The target is TsaE, a tRNA threonylcarbamoyladenosine biosynthesis protein from Bacillota.

Target sequence: MKIQIHSLAETQRFAQKMADLCRDKHVILCLDGDLGAGKTTWTQSFGKALGIQQVINSPTFTIMKSYTQGNGQPFYHIDAYRLEGIDQDLGFEDCFDEGICVIEWGNFIANQIPDDHISISIEEGIDEERTIEMTYTGSVSQTIVEAYND

Starting minibinder: MRRTVDLSELGLAITQAEPQRARGEVFVTVRMKAGNAGPVIMQVTSEEQFRAEAREYLDNHLGDEYSDEDIERAVDEAAEAVADFLEEAARQ

This is the structural model for those sequences.
Amino acid sequence: MKIQIHSLAETQRFAQKMADLCRDKHVILCLDGDLGAGKTTWTQSFGKALGIQQVINSPTFTIMKSYTQGNGQPFYHIDAYRLEGIDQDLGFEDCFDEGICVIEWGNFIANQIPDDHISISIEEGIDEERTIEMTYTGSVSQTIVEAYND
Amino acid sequence: MRRTVDLSELGLAITQAEPQRARGEVFVTVRMKAGNAGPVIMQVTSEEQFRAEAREYLDNHLGDEYSDEDIERAVDEAAEAVADFLEEAARQ
Repeated sequence: MKIQIHSLAETQRFAQKMADLCRDKHVILCLDGDLGAGKTTWTQSFGKALGIQQVINSPTFTIMKSYTQGNGQPFYHIDAYRLEGIDQDLGFEDCFDEGICVIEWGNFIANQIPDDHISISIEEGIDEERTIEMTYTGSVSQTIVEAYND
Repeated sequence: MRRTVDLSELGLAITQAEPQRARGEVFVTVRMKAGNAGPVIMQVTSEEQFRAEAREYLDNHLGDEYSDEDIERAVDEAAEAVADFLEEAARQ
């Protein structure tokens, strides 16, 4: 499905609505887009709506950080940018078994990502305009994405 | 190569560490976990970088339960293991 974003406030509302749909579920979200497209900004709004009290920062040297949602469930933020060309198992599977996981640059670890996940592509437009393409694989992710317009 | 190091006084473990040489760099990819806290995974090229990242992780997850002295000692123990892994990677 495609979503047109005209302002930062609309990006934040998209993230908040996704947080409401994902809350209390086991969900994996893969964010795609170029540097500066707004993946980390979206993740900050999404995590805040889930009740995360800590500031979610873009990892510089950290591949994965862990947070606690307002409901006590775990939240994992993975940035696989630094894993390009590195073929190793870093034990991400433990992080995929519970809570919510947001993955930036997931193409560098595609073989480790569970089949059931949501894909969110953010295409940069003029100023704060964005075009979102949201797709899914698997039944849990299907239920969430199909509920977005309801 | 996977290795697990158990730094048990805080329930701290390096549950995976992979010494590597790639793209002209020597580094270690480290998965670290303290007690029941969620893990952190980092890619480090020096002991100093590791200490900064590990201290932030432990402060965020254990800072309310443990003294600064206990946290610093855990960082020191973990840094010793990472230094060994960095040396191993340099020999590859």

All structures here are computed, and every change in binding reflects how a prediction model rates the interface, with nothing measured.

The first trial changes binder Gln20, a strand residue that hydrogen-bonds to the target's Gln88, to Phe. Predicted affinity is essentially unchanged. The ring packs against target Ile86 and Gln88, so the new nonpolar contact may simply offset the lost hydrogen bond. The starting design remains the parent, the best design so far, on which each trial builds.

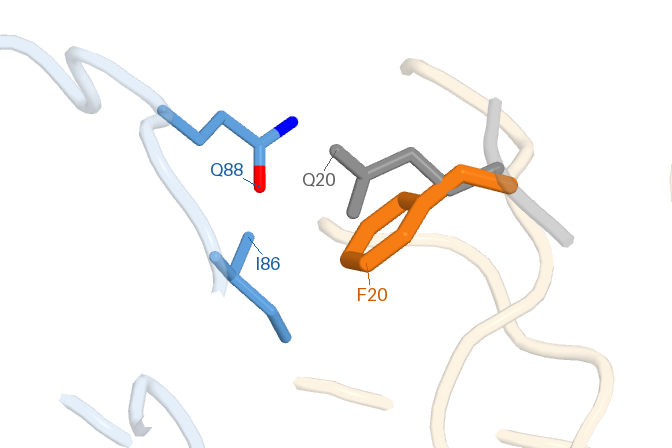
Gln20 to Phe beside target Ile86 and Gln88, with the old side chain in gray, the new one in orange and target residues in blue. Here and below, any dashes link polar atoms that lie close in one sampled model; the discussion ignores those that don't recur across predictions.

Trial 2 pairs Arg23 to Phe with Ile41 to Tyr. Arg23, in a loop, only grazes target Arg82. Ile41 sits on the binder's fourth strand, makes backbone hydrogen bonds with target Ile63 and Met64, and packs against both, plus Leu90 and Phe92. The variant is less likely to bind, by the model, which cannot place it with confidence. Tyr may be too bulky for that hydrophobic patch, though either substitution could be responsible.

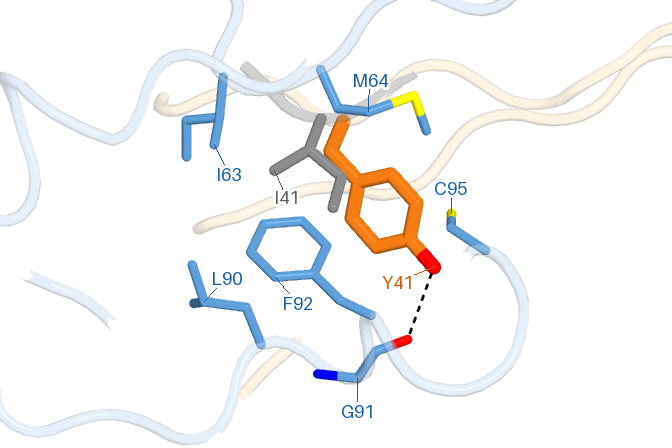
Ile41 to Tyr among target Ile63, Met64, Leu90 and Phe92.

Next come Arg2 to Lys and Val40 to Ser. The binder's Arg2 forms a salt bridge with target Asp89, while Val40 lightly brushes Thr62 and Met64. The model expects about the same affinity, so the parent stays. Lys2 finds no lasting partner, and Ser40 hydrogen-bonds to the backbone of target Met64. The salt bridge may be dispensable, or new contacts may compensate for it.

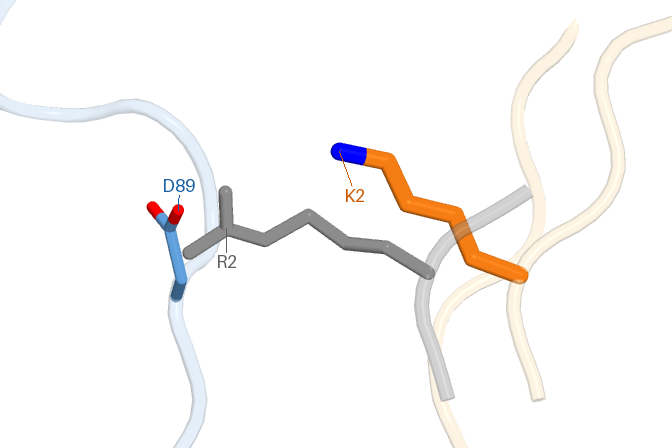
Arg2 to Lys near target Asp89.

Trial 4 makes Arg23 to Leu, at the position skimming target Arg82, and Pro39 to Leu. Pro39, on the fourth strand, packs against target Met64 and hydrogen-bonds through its backbone to Ser66. The chance of binding hardly moves, by the model. Leu23 makes no stable contact. Leu39 keeps Met64 and adds a backbone bond with Ser66, as a residue with a free amide NH can. Binder Gln43 and Gln49 lose their contacts with target Phe61, however, perhaps cancelling the gain.

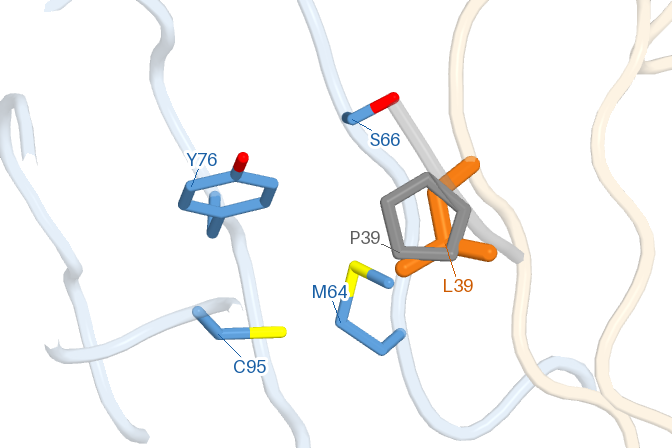
Pro39 to Leu with target Met64, Ser66, Tyr76 and Cys95.

Trial 5 combines Phe27 to Lys, at a strand position resting on target Ile86, with Ile41 to Trp, in the patch around Ile63 and Phe92. The pair is expected to reduce affinity sharply, and no reliable complex emerges. A charge replacing a nonpolar contact and a large ring crowding the paired strands are both plausible causes.

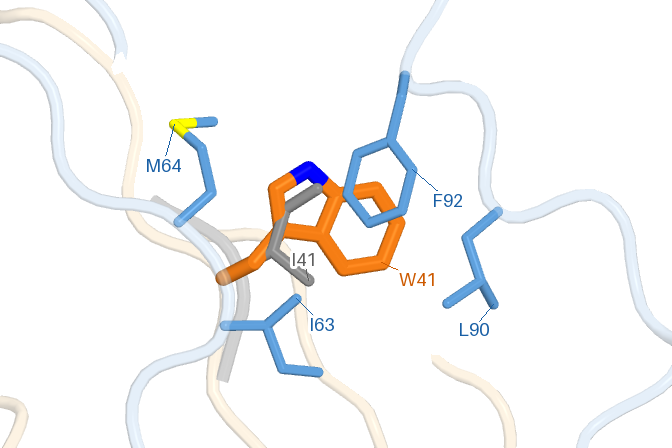
Ile41 to Trp among target Ile63, Met64, Leu90 and Phe92.

Trial 6 changes Val40 to Leu and His61 to Phe. Val40 has only glancing contact with target Thr62 and Met64, and His61, on the binder's first helix, packs against Ser66. Together they are expected to enhance affinity, and this becomes the parent. Leu40 now also grazes target Lys65, and the binder's new Phe61 stays on Ser66. Binder Glu53 trades a hydrogen bond to Thr62 for a salt bridge with Lys65. The more hydrophobic side chains may seat the binder better along the target's strand, but their contributions cannot be separated.

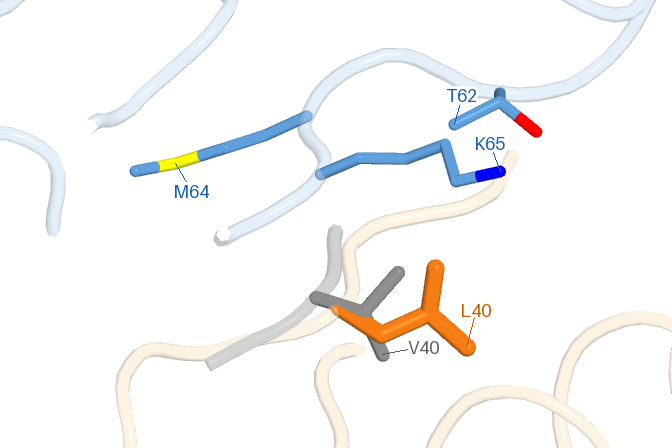
Val40 to Leu beside target Thr62, Met64 and Lys65.

Trial 7 tries Thr29 to Asn and Ile41 to Arg, at two strand positions that both pack against target Leu90. By the model, this design is far less likely to bind, and its placement is uncertain. Burying a charge among the hydrophobic residues around position 41 is probably costly, although Asn29 may share the blame.

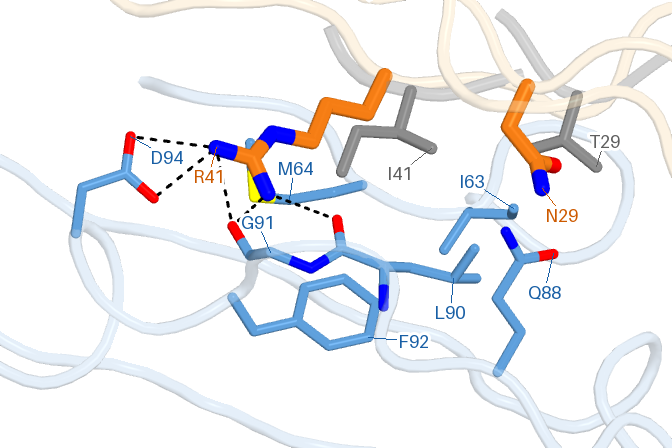
Ile41 to Arg and Thr29 to Asn, with target Ile63, Met64, Gln88, Leu90 and Phe92.

In trial 8, Ile41 to Met accompanies Glu53 to Asp. Ile41 fills the target's hydrophobic patch, and Glu53 pairs with its Lys65. Expected affinity falls. Met41 preserves the backbone bonds and packing partners, while Asp53 gives up the salt bridge and hydrogen-bonds to target Thr62. The shorter acid may not reach the lysine, and flexible Met may support the strand less well than branched Ile.

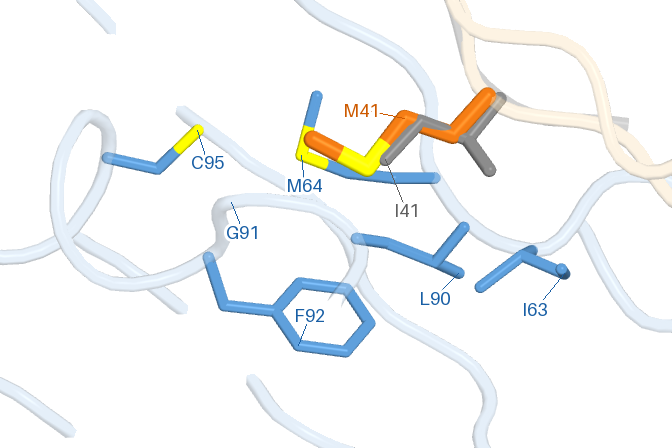
Ile41 to Met among target Ile63, Met64, Leu90 and Phe92.

Trial 9 is a single substitution, Gln49 to His, where the binder's first helix packs against target Phe61. It is expected to reduce affinity. His49 touches the same residue, so the contacts offer no clear explanation. A rigid ring may fit there less comfortably than a flexible amide.

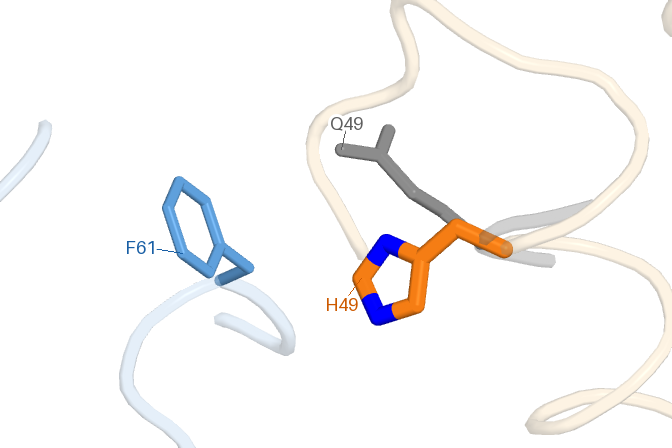
Gln49 to His against target Phe61.

Trial 10 makes Gln49 to Tyr, again facing target Phe61, along with Pro39 to Trp. In this parent, Pro39 packs against target Cys95 as well as Met64. The model finds binding less likely. Tyr49 stays on Phe61, and Trp39 gains a backbone bond with Ser66 but loses Cys95. The salt bridge from binder Glu53 to Lys65 also disappears. These losses may explain the drop, as may a second poorly fitting ring at position 49.

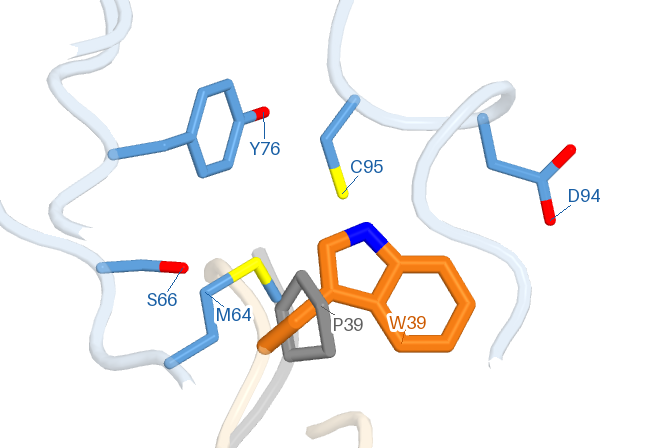
Pro39 to Trp with target Met64, Ser66, Tyr76 and Cys95.

Trial 11 changes Leu40 to Asn, replacing a side chain that skims target Thr62, Met64 and Lys65. No real change in affinity is expected, and Leu stays. Asn40 packs against Lys65 and hydrogen-bonds to the backbone of Ser66, while binder Glu53 returns from Lys65 to Thr62. Position 40 apparently need not be hydrophobic if it can make a polar contact.

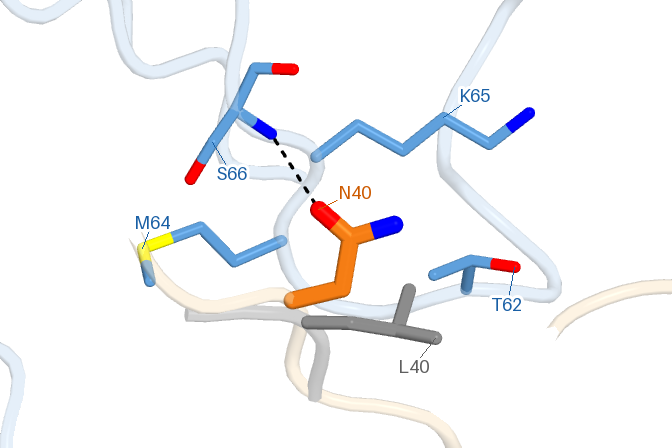
Leu40 to Asn beside target Thr62, Met64, Lys65 and Ser66.

Trial 12 joins Ala17 to Ile with Gln43 to Asn. Ala17 packs against target Gln88 from a loop, and Gln43 pairs its backbone with target Phe61. The combination is expected to reduce affinity. Ile17 contacts Leu90 instead, and Asn43 keeps its backbone bond and touches Ile63. Three other binder contacts vanish: Glu18 with Gln88, Thr29 with Leu90, and Gln49 with Phe61. The larger Ile may be displacing its neighbors, though this trial does not isolate it.

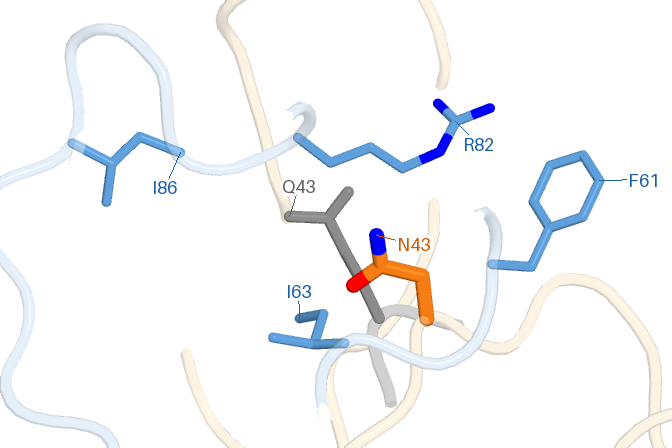
Gln43 to Asn with target Phe61, Ile63, Arg82 and Ile86.

Trial 13 changes Leu40 to Ala, at the position lying loosely over target Thr62, Met64 and Lys65. This variant is less likely to bind, by the model. Ala40 only grazes Met64, and binder Gln20 and Pro39 lose their packing on Ile86 and Cys95. A likely reading is that Ala offers neither the reach of Leu nor the hydrogen bonds of Asn and Ser.

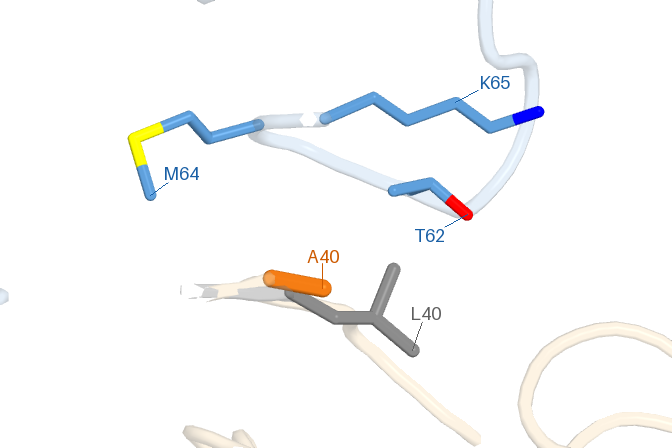
Leu40 to Ala beside target Thr62, Met64 and Lys65.

Trial 14 returns to Gln20 to Phe. In the current parent, Gln20 packs against target Ile86 and no longer hydrogen-bonds to Gln88. The substitution is expected to enhance affinity and is carried forward. Phe20 also rests on Ile86, a natural partner for a nonpolar ring. This time there is no hydrogen bond to sacrifice, which may be why a substitution that was neutral in trial 1 now helps.

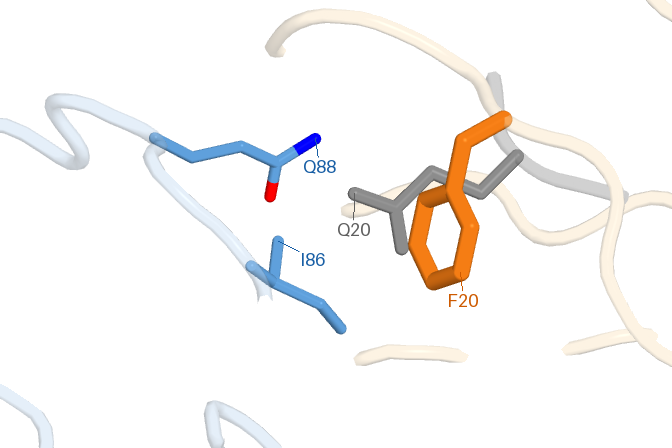
Gln20 to Phe beside target Ile86 and Gln88.

Trial 15 makes Thr4 to Lys in a loop and Phe85 to Leu in the binder's second helix. Neither original residue has sustained contact with the target. The model predicts a large drop in affinity. The replacements make no lasting contact either, yet binder Glu18 and Thr29 lose their hydrogen bonds to target Gln88, and Glu53 leaves Pro59. The effect seems indirect, perhaps through altered packing within the binder.

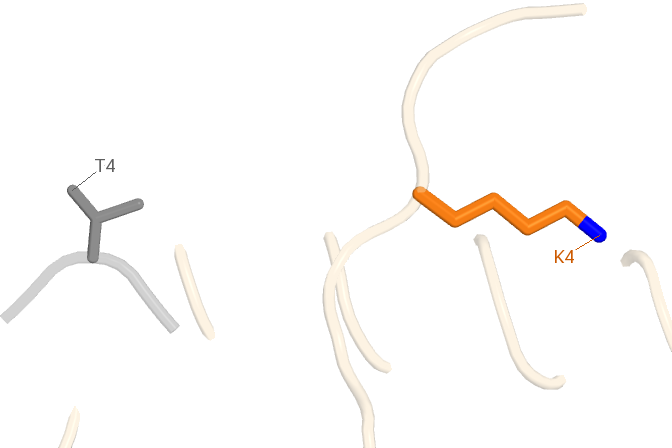
Thr4 to Lys, with the old binder overlaid on the new pose and no target residue near enough to draw.

Trial 16 pairs Pro39 to Val with Glu56 to Arg. Pro39 rests on target Met64 and Cys95, and Glu56, on the first helix, forms a salt bridge with Lys65. Binding becomes much less likely, by the model. Val39 adds a backbone bond with Ser66 but loses Cys95, while Arg56 only brushes target Asn57. Putting a positive charge where an acid paired with lysine is a plausible cause, though Val39 may contribute.

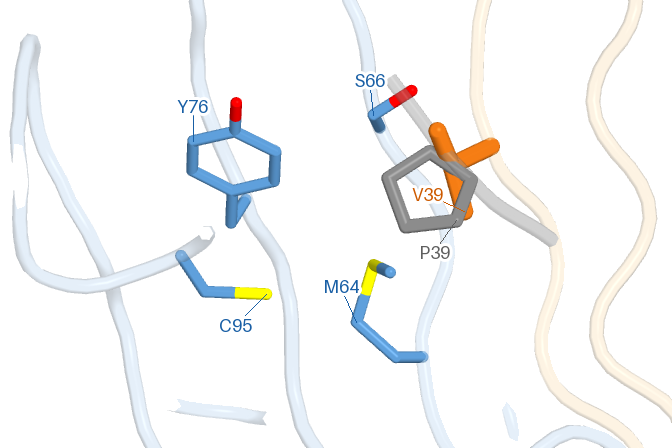
Pro39 to Val with target Met64, Ser66, Tyr76 and Cys95.

Trial 17 changes Met32 to Leu on the binder's third strand and Asp84 to Glu on its second helix, both without stable target contacts. The pair is expected to enhance affinity and is kept. Neither new residue engages the target, and the only contact gained is binder Ile41 packing on Leu90 again. Glu generally suits helices better than Asp, so a steadier fold is possible, but the contacts say little about the cause.

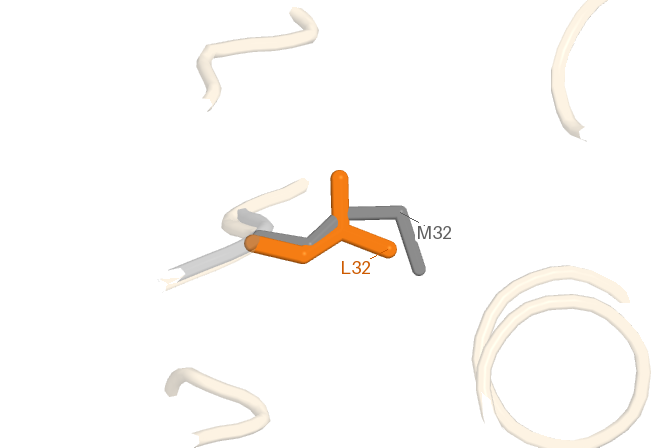
Met32 to Leu, with no target residue near enough to draw.

That design is the best overall. It carries Gln20 to Phe, Met32 to Leu, Val40 to Leu, His61 to Phe and Asp84 to Glu. The model is confident in its interface and finds it far more likely to bind than the starting design.

Final minibinder: MRRTVDLSELGLAITQAEPFRARGEVFVTVRLKAGNAGPLIMQVTSEEQFRAEAREYLDNFLGDEYSDEDIERAVDEAAEAVAEFLEEAARQ

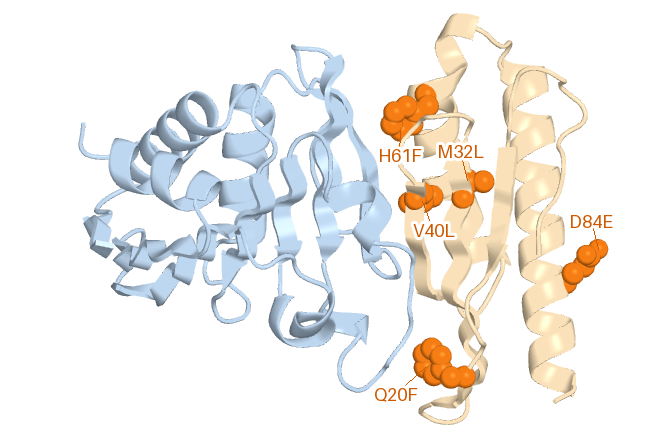
The final complex, with the target in pale blue, the binder in pale orange and side chains that differ from the start as orange spheres.

Against TsaE, the predictions favor a binder strand whose backbone bonds to the target from Phe61 to Ser66, using positions 39, 41 and 43. At its center, Ile41 packs against target Ile63, Met64, Leu90 and Phe92. Every design replacing it fared worse, and those with Tyr, Trp or Arg lost a dependable pose, though each carried a second substitution. Pro39 reaches Met64 and Cys95, and the extra backbone bond from replacing it never came with a predicted gain. Position 40 accepts Leu or Asn, while Ala is disfavored.

Around that strand, the model favors Phe20 on target Ile86, and the best design sets its own Phe61 against Ser66. It also keeps Glu53 and Glu56 facing target Lys65, Arg31 paired with Asp94, and Glu18 and Thr29 bonded to Gln88. The predictions argue against shortening or reversing the acids near Lys65, and against replacing Gln49 with a ring. They also call for care away from the interface, where paired substitutions moved expected affinity in both directions.